Substitutions in an antibody Fv against a Myxococcia nucleotidyltransferase domain-containing protein

The target is a nucleotidyltransferase domain-containing protein from Myxococcia: MTERQIRKAIAKVLAGFSAELRGVRVVLFGSRARGTARPRSDYDLGLLGSGRLDARLLFDIRDALERLPTLARFDVVDLGRSDEQFRSRVLEHAEVIFHA

The starting Fv, with VH and VL each numbered sequentially: VH: QVQLPESGPRLVKPSETLSLTCSVSGESISSSRRLWTWIRQHPGKGLEWIGNIDHSGSTNYSPSLKTRLTISIDTSKNQFYLRLNSATAADTAVYYCARADTLASGLGPVFLGIDVWGQGTTVTVSS VL: DIVMTQSPLSLPVTPGEPASISCRSSQSLADINGGNDLDWYLQKPGQSPQLLIYLVFLRASGVPDRFSGSGSGTYFTLKISRVEAEDVGVYYCMQSLQAPHTFGQGTKVEIK

Structure prediction before any mutation:
């Protein structure tokens, strides 16, 4: 799959969680967002939610993304629970890719 | 680390132009993720947003000031500017330059707050 | 323009006790992007304002976890779980949903 195809597939997977993602923005961060990614670089996804998100939700989203027909790996982070300095650095080069 | 000192005349006569410079250090003003912002605070009063400018020169102005207001940017000097024409005593305030942070989005930028503020400069408009 | 109304305007506090400040907007701050564009700022005596909270509940870097934000739509709250002497100053909410961005009138927090 191309990066364009993978990004569309990510959005489709996230749409299946629309009820749980109400009021949540999903951002792409890391090398994919900075434009420094290699073909096998991870897709780092951050959730900017309305309060603390259920850990099961993060697991279920990651599990669904890992079923995509690609060798790329996916990481899913609750940015609302993250250290504030880490969140600030992440958001400096992040891009919103989904909101319900 | 990022600093935003304001500079300019502290006394302005009525009908003249209020002009301020914000000198940005510790970061390039060319970042697409920032809105370079002017805010003022009248004596004993709260905060008033004046407007902002992005790296490309695109501006948003407070409607109450729009007819007198120009915000501009010079990326080669790493500075942005406030000009407020036809000053009156009502323009007497502490003026802050500030950095607003944004997150890129396909539906327009997401505002992440005004995270860096200058020290403020007092401008008095008086005869 | 979206009008932001804070309550109370003056809040005398005792160190160690909780404090709460409310902010109401004249229209919903829930935008089409699914979030509420509401910030909180503190202006300590003689200082420039500083960002405390953005997007309703996200603490800015370096802000202690005794500060928390909540709310949606037209009603928002800043809470300080245990007030410290350094928390005195004027607190402002601000909406960034649309220009002009607008602040509340401020809530002066002081030690009684």
């Amino acid at each position: 799959m191309t990066e364009r195809q993978i990004r569309k597939a990510i959005a489709k997977v996230l749409a299946g969680f629309s009820a749980e993602l109400r009021g949540v923005r999903v951002v792409l961060f890391g090398s994919r967002a900075r434009g420094t990614a290699r073909p096998r670089s991870d897709y780092d996804l951050g959730l900017l939610g309305s309060g603390r998100l259920d850990a099961r939700l993060l697991f279920d989203i990651r599990d669904a993304l890992e079923r995509l027909p690609t060798l790329a790996r996916f990481d899913v982070v609750d940015l609302g629970r993250s250290d504030e300095q880490f969140r600030s650095r992440v958001l400096e080069h992040a891009e919103v890719i989904f909101h319900a | 680390q990022v600093q935003l000192p304001e500079s300019g005349p502290r006394l302005v006569k009525p009908s003249e132009t209020l002009s301020l410079t914000c000198s940005v250090s510790g970061e390039s003003i060319s970042s697409s993720r920032r809105l370079w912002t002017w805010i003022r605070q009248h004596p004993g009063k709260g905060l008033e947003w004046i407007g902002n400018i992005d790296h490309s020169g695109s501006t948003n102005y407070s409607p109450s000031l729009k007819t007198r207001l120009t915000i501009s940017i010079d990326t080669s000097k790493n500075q942005f500017y406030l000009r407020l024409n036809s000053a009156t005593a009502a323009d007497t305030a502490v003026y802050y330059c500030a950095r607003a942070d944004t997150l890129a989005s396909g539906l327009g930028p997401v505002f992440l707050g005004i995270d860096v503020w200058g020290q403020g400069t007092t401008v008095t408009v008086s005869s | 323009d979206i009008v932001m109304t804070q309550s109370p305007l003056s809040l005398p506090v005792t160190p160690g006790e909780p404090a709460s400040i409310s902010c109401r907007s004249s229209q919903s701050l829930a935008d089409i992007n699914g979030g509420n564009d509401l910030d909180w700022y503190l202006q300590k005596p003689g200082q420039s304002p500083q960002l405390l909270i953005y997007l309703v509940f996200l603490r800015a870097s370096g802000v202690p976890d005794r500060f928390s934000g909540s709310g949606s739509g037209t009603y928002f709250t800043l809470k300080i779980s245990r007030v410290e002497a350094e928390d005195v100053g004027v607190y402002y909410c601000m909406q960034s949903l649309q220009a002009p961005h607008t602040f509340g009138q401020g809530t002066k927090v002081e030690i009684k």

All structures and binding changes described here are computed predictions, not experimental observations.

The first variant changes VH arginine 33 to alanine, VL asparagine 33 to arginine and VL alanine 60 to phenylalanine. VH Arg33, in CDR-H1, rests against target His93 and hydrogen-bonds to the backbone of target Ala94; the VL residues only graze the target. With these substitutions, the Fv is predicted to grip far worse. No reliable pose emerges, though losing the arginine's contacts is a plausible cause. The starting design remains the template, the best so far and the basis for the next variant.

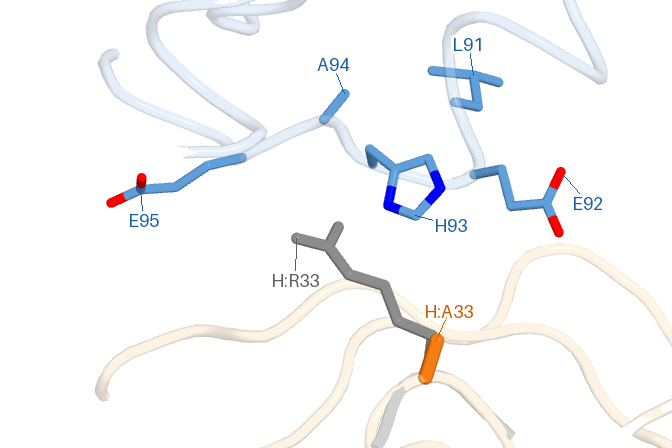
VH arginine 33 to alanine, overlaid on the template's pose, with the old side chain gray, the new one orange and target Leu91 to Glu95 blue. Only one of the repeated predictions is pictured each time, with dashes for its possible hydrogen bonds; the discussion ignores those that don't recur across predictions.

The next variant changes VH serine 31 to lysine in CDR-H1 and VH aspartate 101 to arginine in CDR-H3. Neither original residue holds a steady contact. In the model, the pair seems to help binding greatly. VH Arg101 hydrogen-bonds to target Ser88, and VH Lys31 brushes target Glu92. Added positive charge probably suits this acidic helix, although neither substitution can be credited alone. This variant becomes the template.

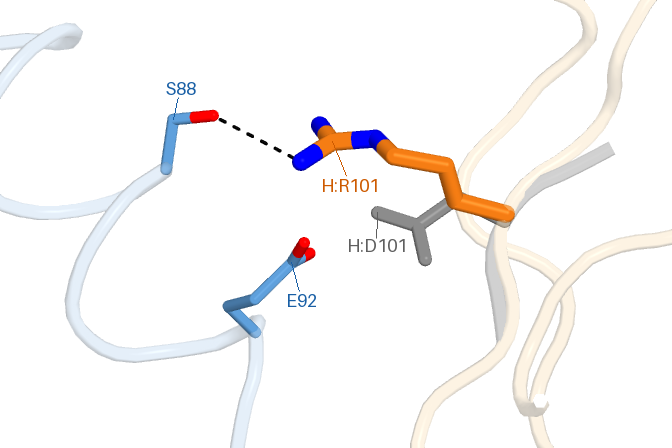
VH aspartate 101 to arginine, with target Ser88 and Glu92.

VH leucine 103 to arginine is paired with VL phenylalanine 57 to methionine. The CDR-H3 leucine nestles among target Val27, Leu91, Ala94 and Val96, while the CDR-L2 phenylalanine covers target Gly49 and Ser50. The pair is predicted to be strongly unfavorable for binding. The Fv cannot be placed reliably, perhaps because burying a charge in that hydrophobic patch is costly.

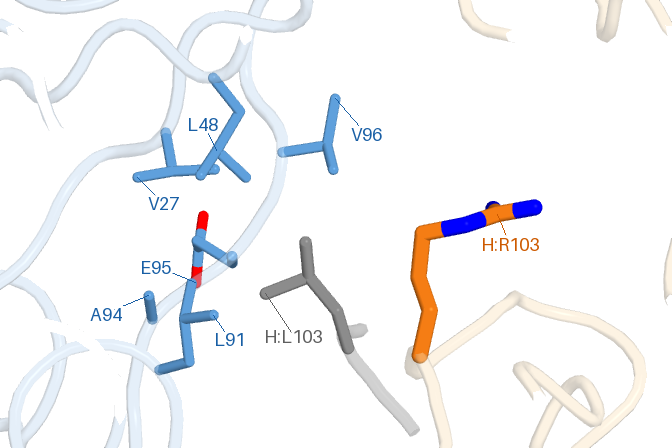
VH leucine 103 to arginine, overlaid on the template's pose near target Val27, Leu91, Ala94 and Val96.

Another variant changes VL tyrosine 54 to leucine and VL serine 61 to tyrosine. The framework tyrosine hydrogen-bonds to target Arg87, and the serine skims target Glu84. Predicted binding is worse than that of the template. VL Leu54 makes no lasting contact, while VL Tyr61 leans on target Gln85. The new packing apparently fails to make up for the lost bond.

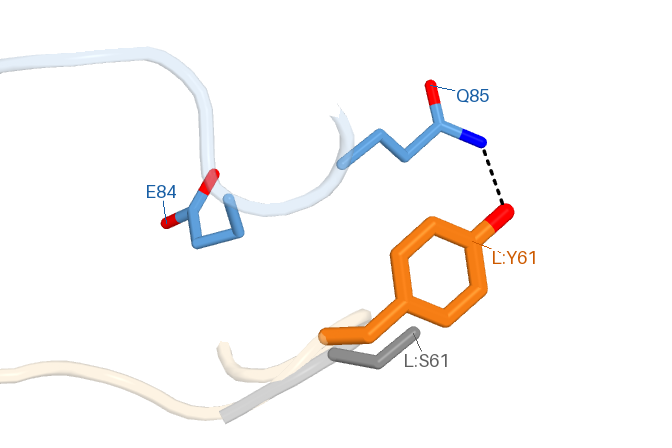
VL serine 61 to tyrosine, with target Glu84 and Gln85.

Next come VH leucine 107 to threonine, VL glycine 35 to glutamine and VL arginine 59 to alanine. The leucine lies against target His99, the glycine grazes target Arg25, and the arginine's backbone hydrogen-bonds to target Arg87. With these substitutions, the modelled grip is weaker. VL Gln35 hydrogen-bonds to target Arg25 and the backbone of target Leu48, and VL Ala59 keeps the backbone bond, but VH Thr107 scarcely reaches the histidine. Lost packing or lost positive charge may outweigh the added bonds.

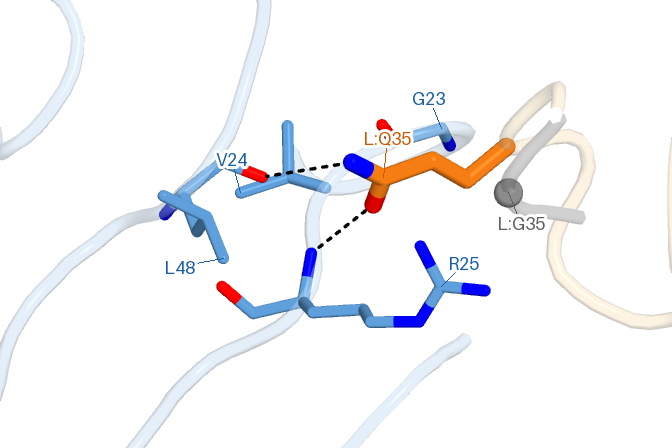
VL glycine 35 to glutamine, with target Arg25 and Leu48.

VH arginine 33 to proline is combined with VH leucine 103 to tyrosine. The arginine hydrogen-bonds to the target backbone at His93 and Ala94, and the leucine occupies the hydrophobic patch. The pair seems to hurt predicted binding badly, leaving no trustworthy pose. Proline cannot donate those bonds, and tyrosine may be too bulky for the patch.

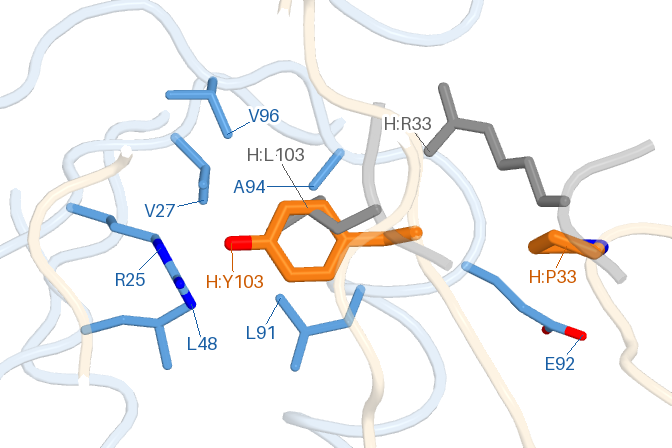
VH leucine 103 to tyrosine and VH arginine 33 to proline, with target Val27, Leu91, Glu92 and Val96.

VL asparagine 33 to threonine is tried alone, at a CDR-L1 position that lightly touches target Arg25 and His99. The substitution is computed to be unfavorable for binding. Yet the threonine hydrogen-bonds to that arginine and packs against the histidine, so the contacts do not explain the result.

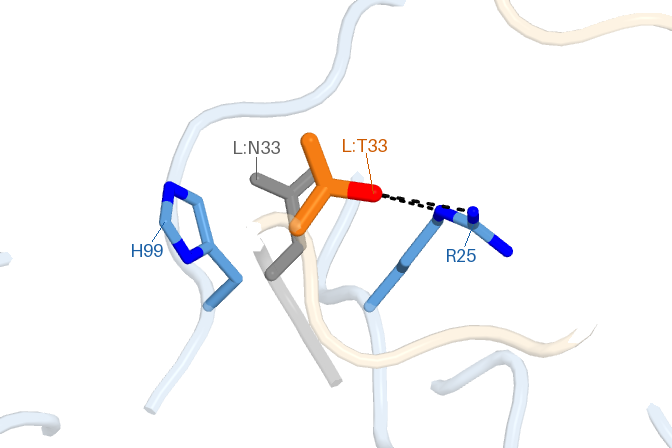
VL asparagine 33 to threonine, with target Arg25 and His99.

The following variant changes VH arginine 101 to tyrosine and VL asparagine 33 to proline. The arginine bonds to target Ser88, while the asparagine makes only its glancing contacts. Modelled binding falls far below that of the template. Neither new residue steadily engages the target, and VH Leu103 loses contact with target Leu91. A looser hold on the helix is a likely cause, though the proline may contribute.

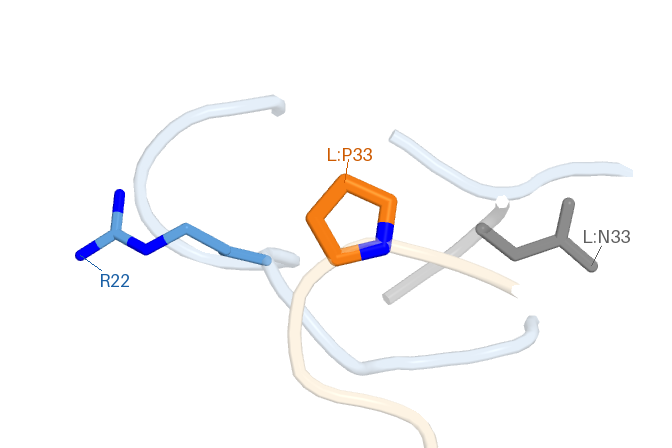
VL asparagine 33 to proline near target Arg22, with the template overlaid on the variant's pose.

VH leucine 107 to isoleucine, VH valine 110 to isoleucine and VL alanine 30 to phenylalanine come together. The two CDR-H3 residues meet target His99 and Arg25 respectively; the alanine has no steady partner. With these substitutions, the Fv is expected to grip about as well as the template, which is retained. VH Ile110 keeps its contact, VH Ile107 loses the histidine, and VL Phe30 brushes target Gly23. These positions may be tolerant, or their effects may cancel.

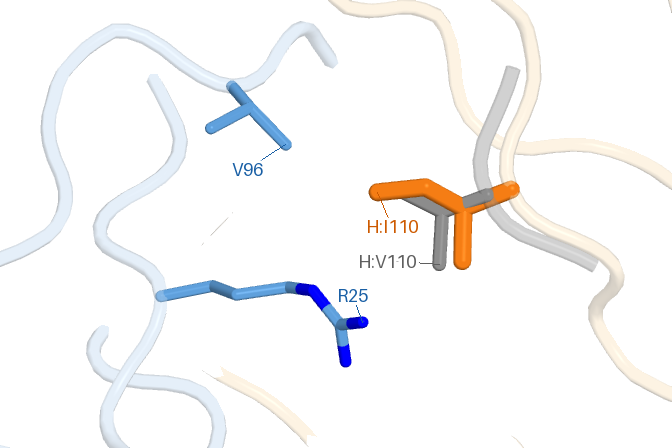
VH valine 110 to isoleucine, with target Arg25 and Val96.

Another variant changes VH leucine 103 to isoleucine, VL leucine 58 to valine and VL serine 61 to threonine. The leucines contact the hydrophobic patch and target Arg87 respectively, and the serine skims target Glu84. By prediction, the set seems to hurt binding greatly. VH Ile103 no longer reaches target Val27, and although VL Val58 still meets target Arg87, VL Tyr54 loses its bond to that residue. Side-chain shape apparently matters here as well as hydrophobicity.

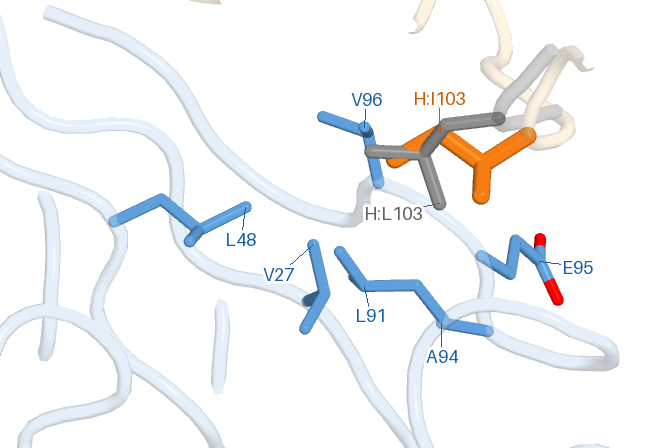
VH leucine 103 to isoleucine, with target Val27, Leu91, Ala94 and Val96.

VH leucine 103 to tyrosine now accompanies VL tyrosine 54 to arginine and VL arginine 59 to tyrosine. The leucine sits in the patch, and both VL residues hydrogen-bond to target Arg87. The combination is predicted to be highly unfavorable. With no dependable pose, crowding of the patch and repulsion between VL Arg54 and target Arg87 are only possible explanations.

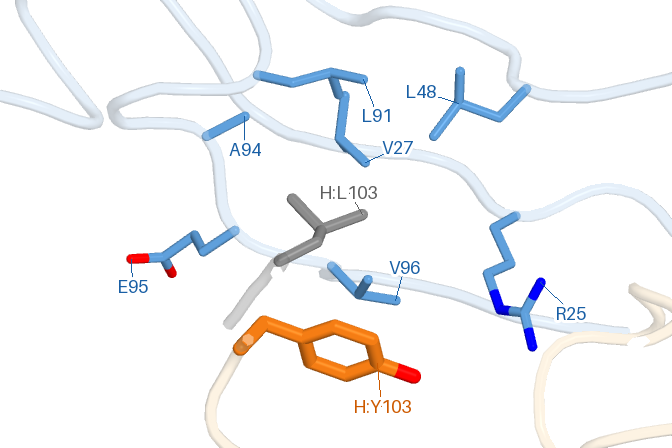
VH leucine 103 to tyrosine, overlaid on the template's pose near target Val27, Leu91 and Val96.

Next are VH arginine 34 to leucine, VL aspartate 37 to asparagine and VL leucine 58 to arginine. The first two original residues form salt bridges with target Glu92 and Arg25 respectively, and the third lies along target Arg87. Computed binding is far worse than that of the template, and the pose is unresolved. Removing charge pairs while bringing two arginines together could account for this.

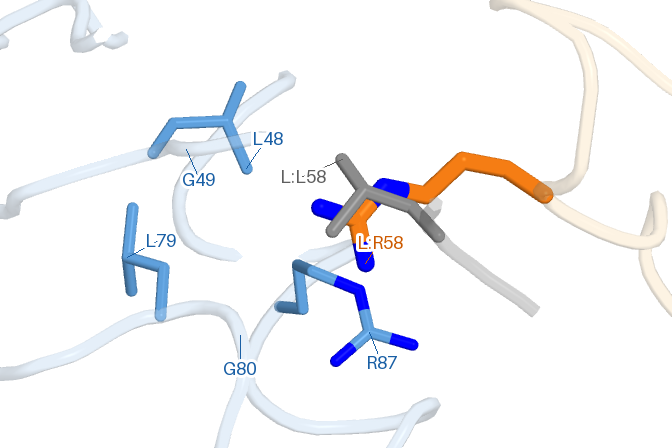
VL leucine 58 to arginine, with target Leu48, Leu79 and Arg87.

VH arginine 34 to asparagine and VL leucine 58 to aspartate replace the same partners of target Glu92 and Arg87. With this pair, the predicted grip is far weaker, and no convincing complex forms. Although aspartate could in principle pair with arginine, the lost salt bridge and nonpolar packing may matter more.

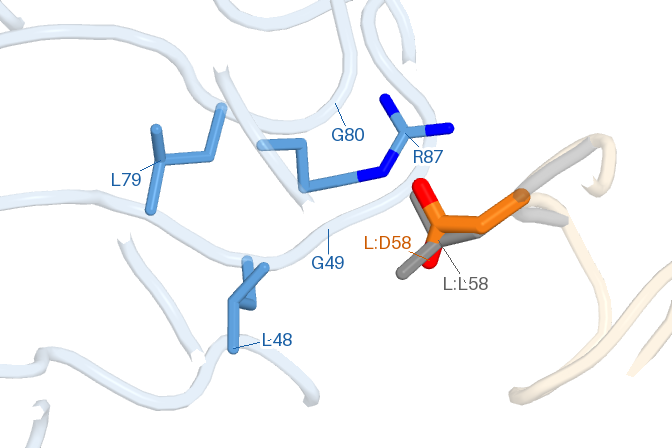
VL leucine 58 to aspartate, overlaid on the template's pose near target Leu48 and Arg87.

A further variant changes VH arginine 34 to leucine, VH leucine 103 to phenylalanine and VL aspartate 31 to lysine. In the template these residues pair with target Glu92, fill the patch and pair with target Arg25, respectively. The set seems to hurt modelled binding severely. No reliable pose results; two lost salt bridges and a bulky ring in the patch could each contribute.

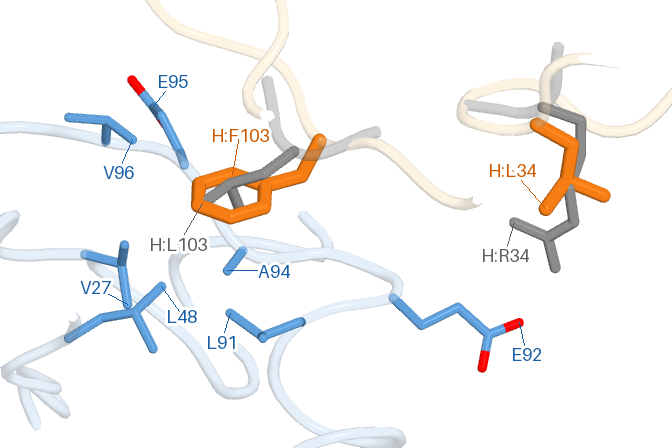
VH leucine 103 to phenylalanine and VH arginine 34 to leucine, with target Val27, Leu91, Glu92 and Val96.

VH arginine 101 to aspartate is joined by VH leucine 103 to tyrosine and VL leucine 55 to tryptophan. The arginine bonds to target Ser88, the VH leucine fills the patch, and the VL leucine grazes target Arg25. Together the substitutions are predicted to be very unfavorable. The pose is uncertain, but negative charge beside the acidic helix and two larger side chains plausibly spoil the fit.

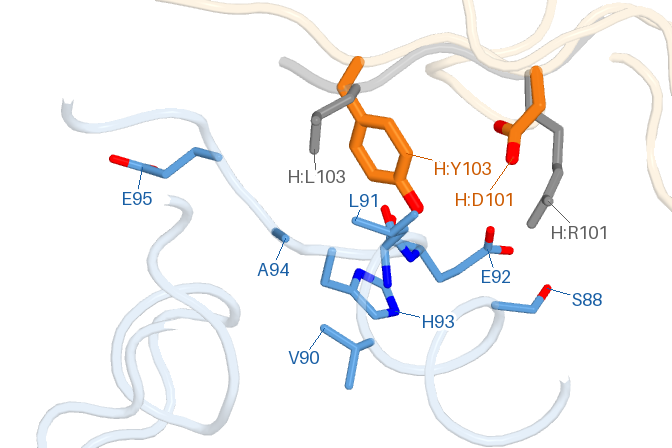
VH leucine 103 to tyrosine and VH arginine 101 to aspartate, overlaid on the template's pose near target Ser88, Leu91 and Glu92.

VL aspartate 37 to glutamine is tried alone. The CDR-L1 aspartate forms a salt bridge with target Arg25. Predicted binding is better than that of the template, and the substitution is carried forward. The glutamine only brushes the arginine, so contacts do not explain the gain. Since VL Asp31 already pairs with that residue, a second carboxylate may cost more to desolvate than it repays.

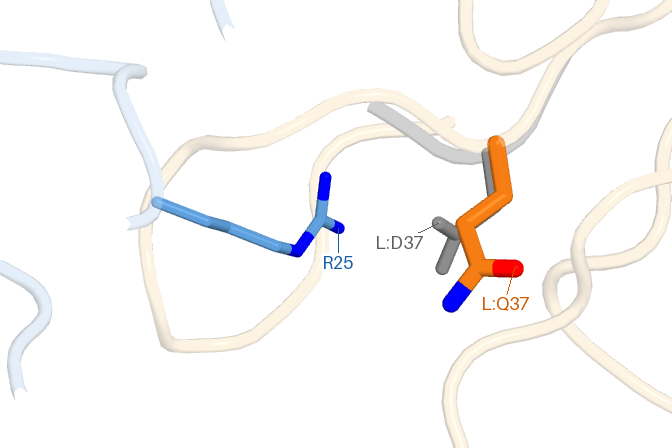
VL aspartate 37 to glutamine, with target Arg25.

The next variant changes VH alanine 104 to proline, VH isoleucine 114 to methionine and VL leucine 97 to valine. Only the alanine has a steady contact, a backbone-to-backbone hydrogen bond with target Val96. With these substitutions, the Fv is predicted to grip better, and it becomes the template. The proline keeps that bond, and the other two still lack steady contacts. Elsewhere, VH Arg33 settles against target Glu92, and the VL Gly35 backbone bonds to target Arg25. Proline may stiffen CDR-H3 in its bound shape, but its effect is not isolated.

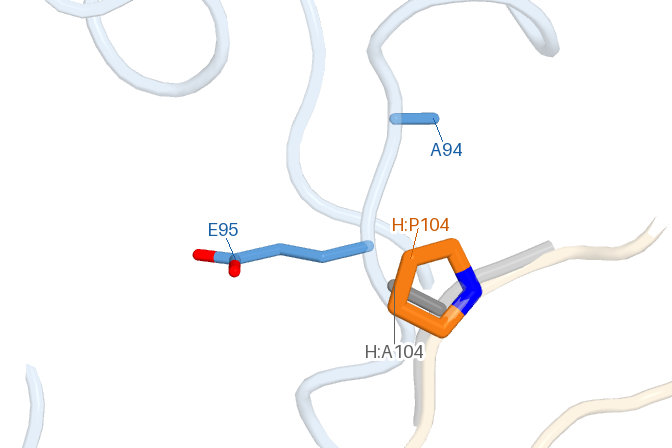
VH alanine 104 to proline, with target Ala94 and Glu95.

VH serine 105 to asparagine is combined with VH leucine 112 to alanine and VL tyrosine 54 to phenylalanine. The serine touches target Val96, the other two touch target Leu91, and the tyrosine also bonds to target Arg87. In the model, the set seems to hurt binding greatly. VH Asn105 and VL Phe54 preserve their packing, but the hydroxyl's bond is gone, VH Ala112 loses contact, and VH Arg101 releases the backbone of target Ser88. These losses along one helix probably add up.

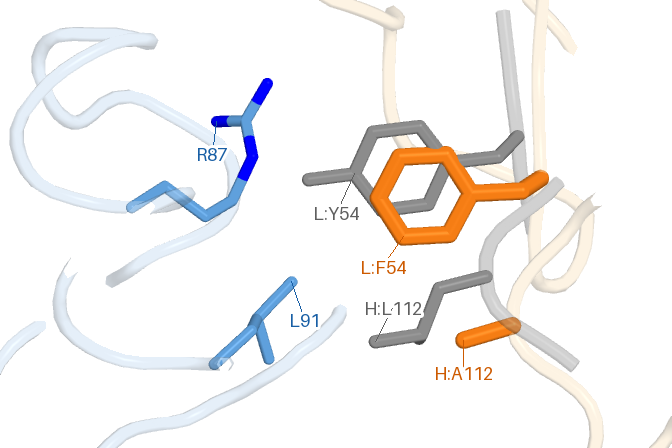
VL tyrosine 54 to phenylalanine and VH leucine 112 to alanine, with target Arg87 and Leu91.

The best design overall carries VH Lys31, Arg101, Pro104 and Met114 with VL Gln37 and Val97. Its interface is modelled with confidence, and it is predicted to bind far better than the starting Fv.

Its sequence is: VH: QVQLPESGPRLVKPSETLSLTCSVSGESISKSRRLWTWIRQHPGKGLEWIGNIDHSGSTNYSPSLKTRLTISIDTSKNQFYLRLNSATAADTAVYYCARARTLPSGLGPVFLGMDVWGQGTTVTVSS VL: DIVMTQSPLSLPVTPGEPASISCRSSQSLADINGGNQLDWYLQKPGQSPQLLIYLVFLRASGVPDRFSGSGSGTYFTLKISRVEAEDVGVYYCMQSVQAPHTFGQGTKVEIK

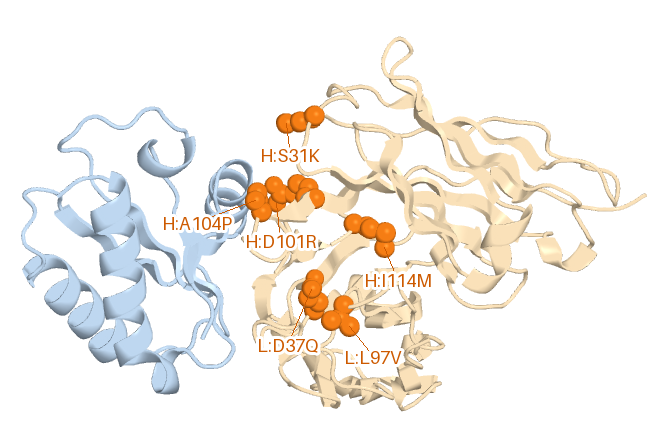
The whole final complex, with the target pale blue, the binder pale orange and side chains that differ from the start as orange spheres.

Against this target, the predictions favor leucine at VH 103, seated on target Leu91, Ala94 and Val96. Every variant with a charged, aromatic or beta-branched replacement fares far worse, though each also carries other substitutions. Beside it, VH 104 supplies a backbone bond that proline preserves, and VH Leu112 adds nonpolar contact with target Leu91.

Along the target helix, the predictions favor arginines at VH 33, 34 and 101, which engage target Ser88, Glu92 and the nearby backbone. Target Arg87 appears best served by the hydroxyl of VL Tyr54 and the nonpolar side chain of VL Leu58. Around target Arg25, the preferred arrangement is aspartate at VL 31, neutral glutamine at VL 37 and asparagine at VL 33.

The predictions argue against removing those VH arginines, placing a charge at VL 58, or assuming that similar side chains are interchangeable at the center of the interface. Extra polar contacts are no guarantee either: at target Arg25, one substitution that adds a hydrogen bond lowers predicted binding, while another that removes a salt bridge raises it.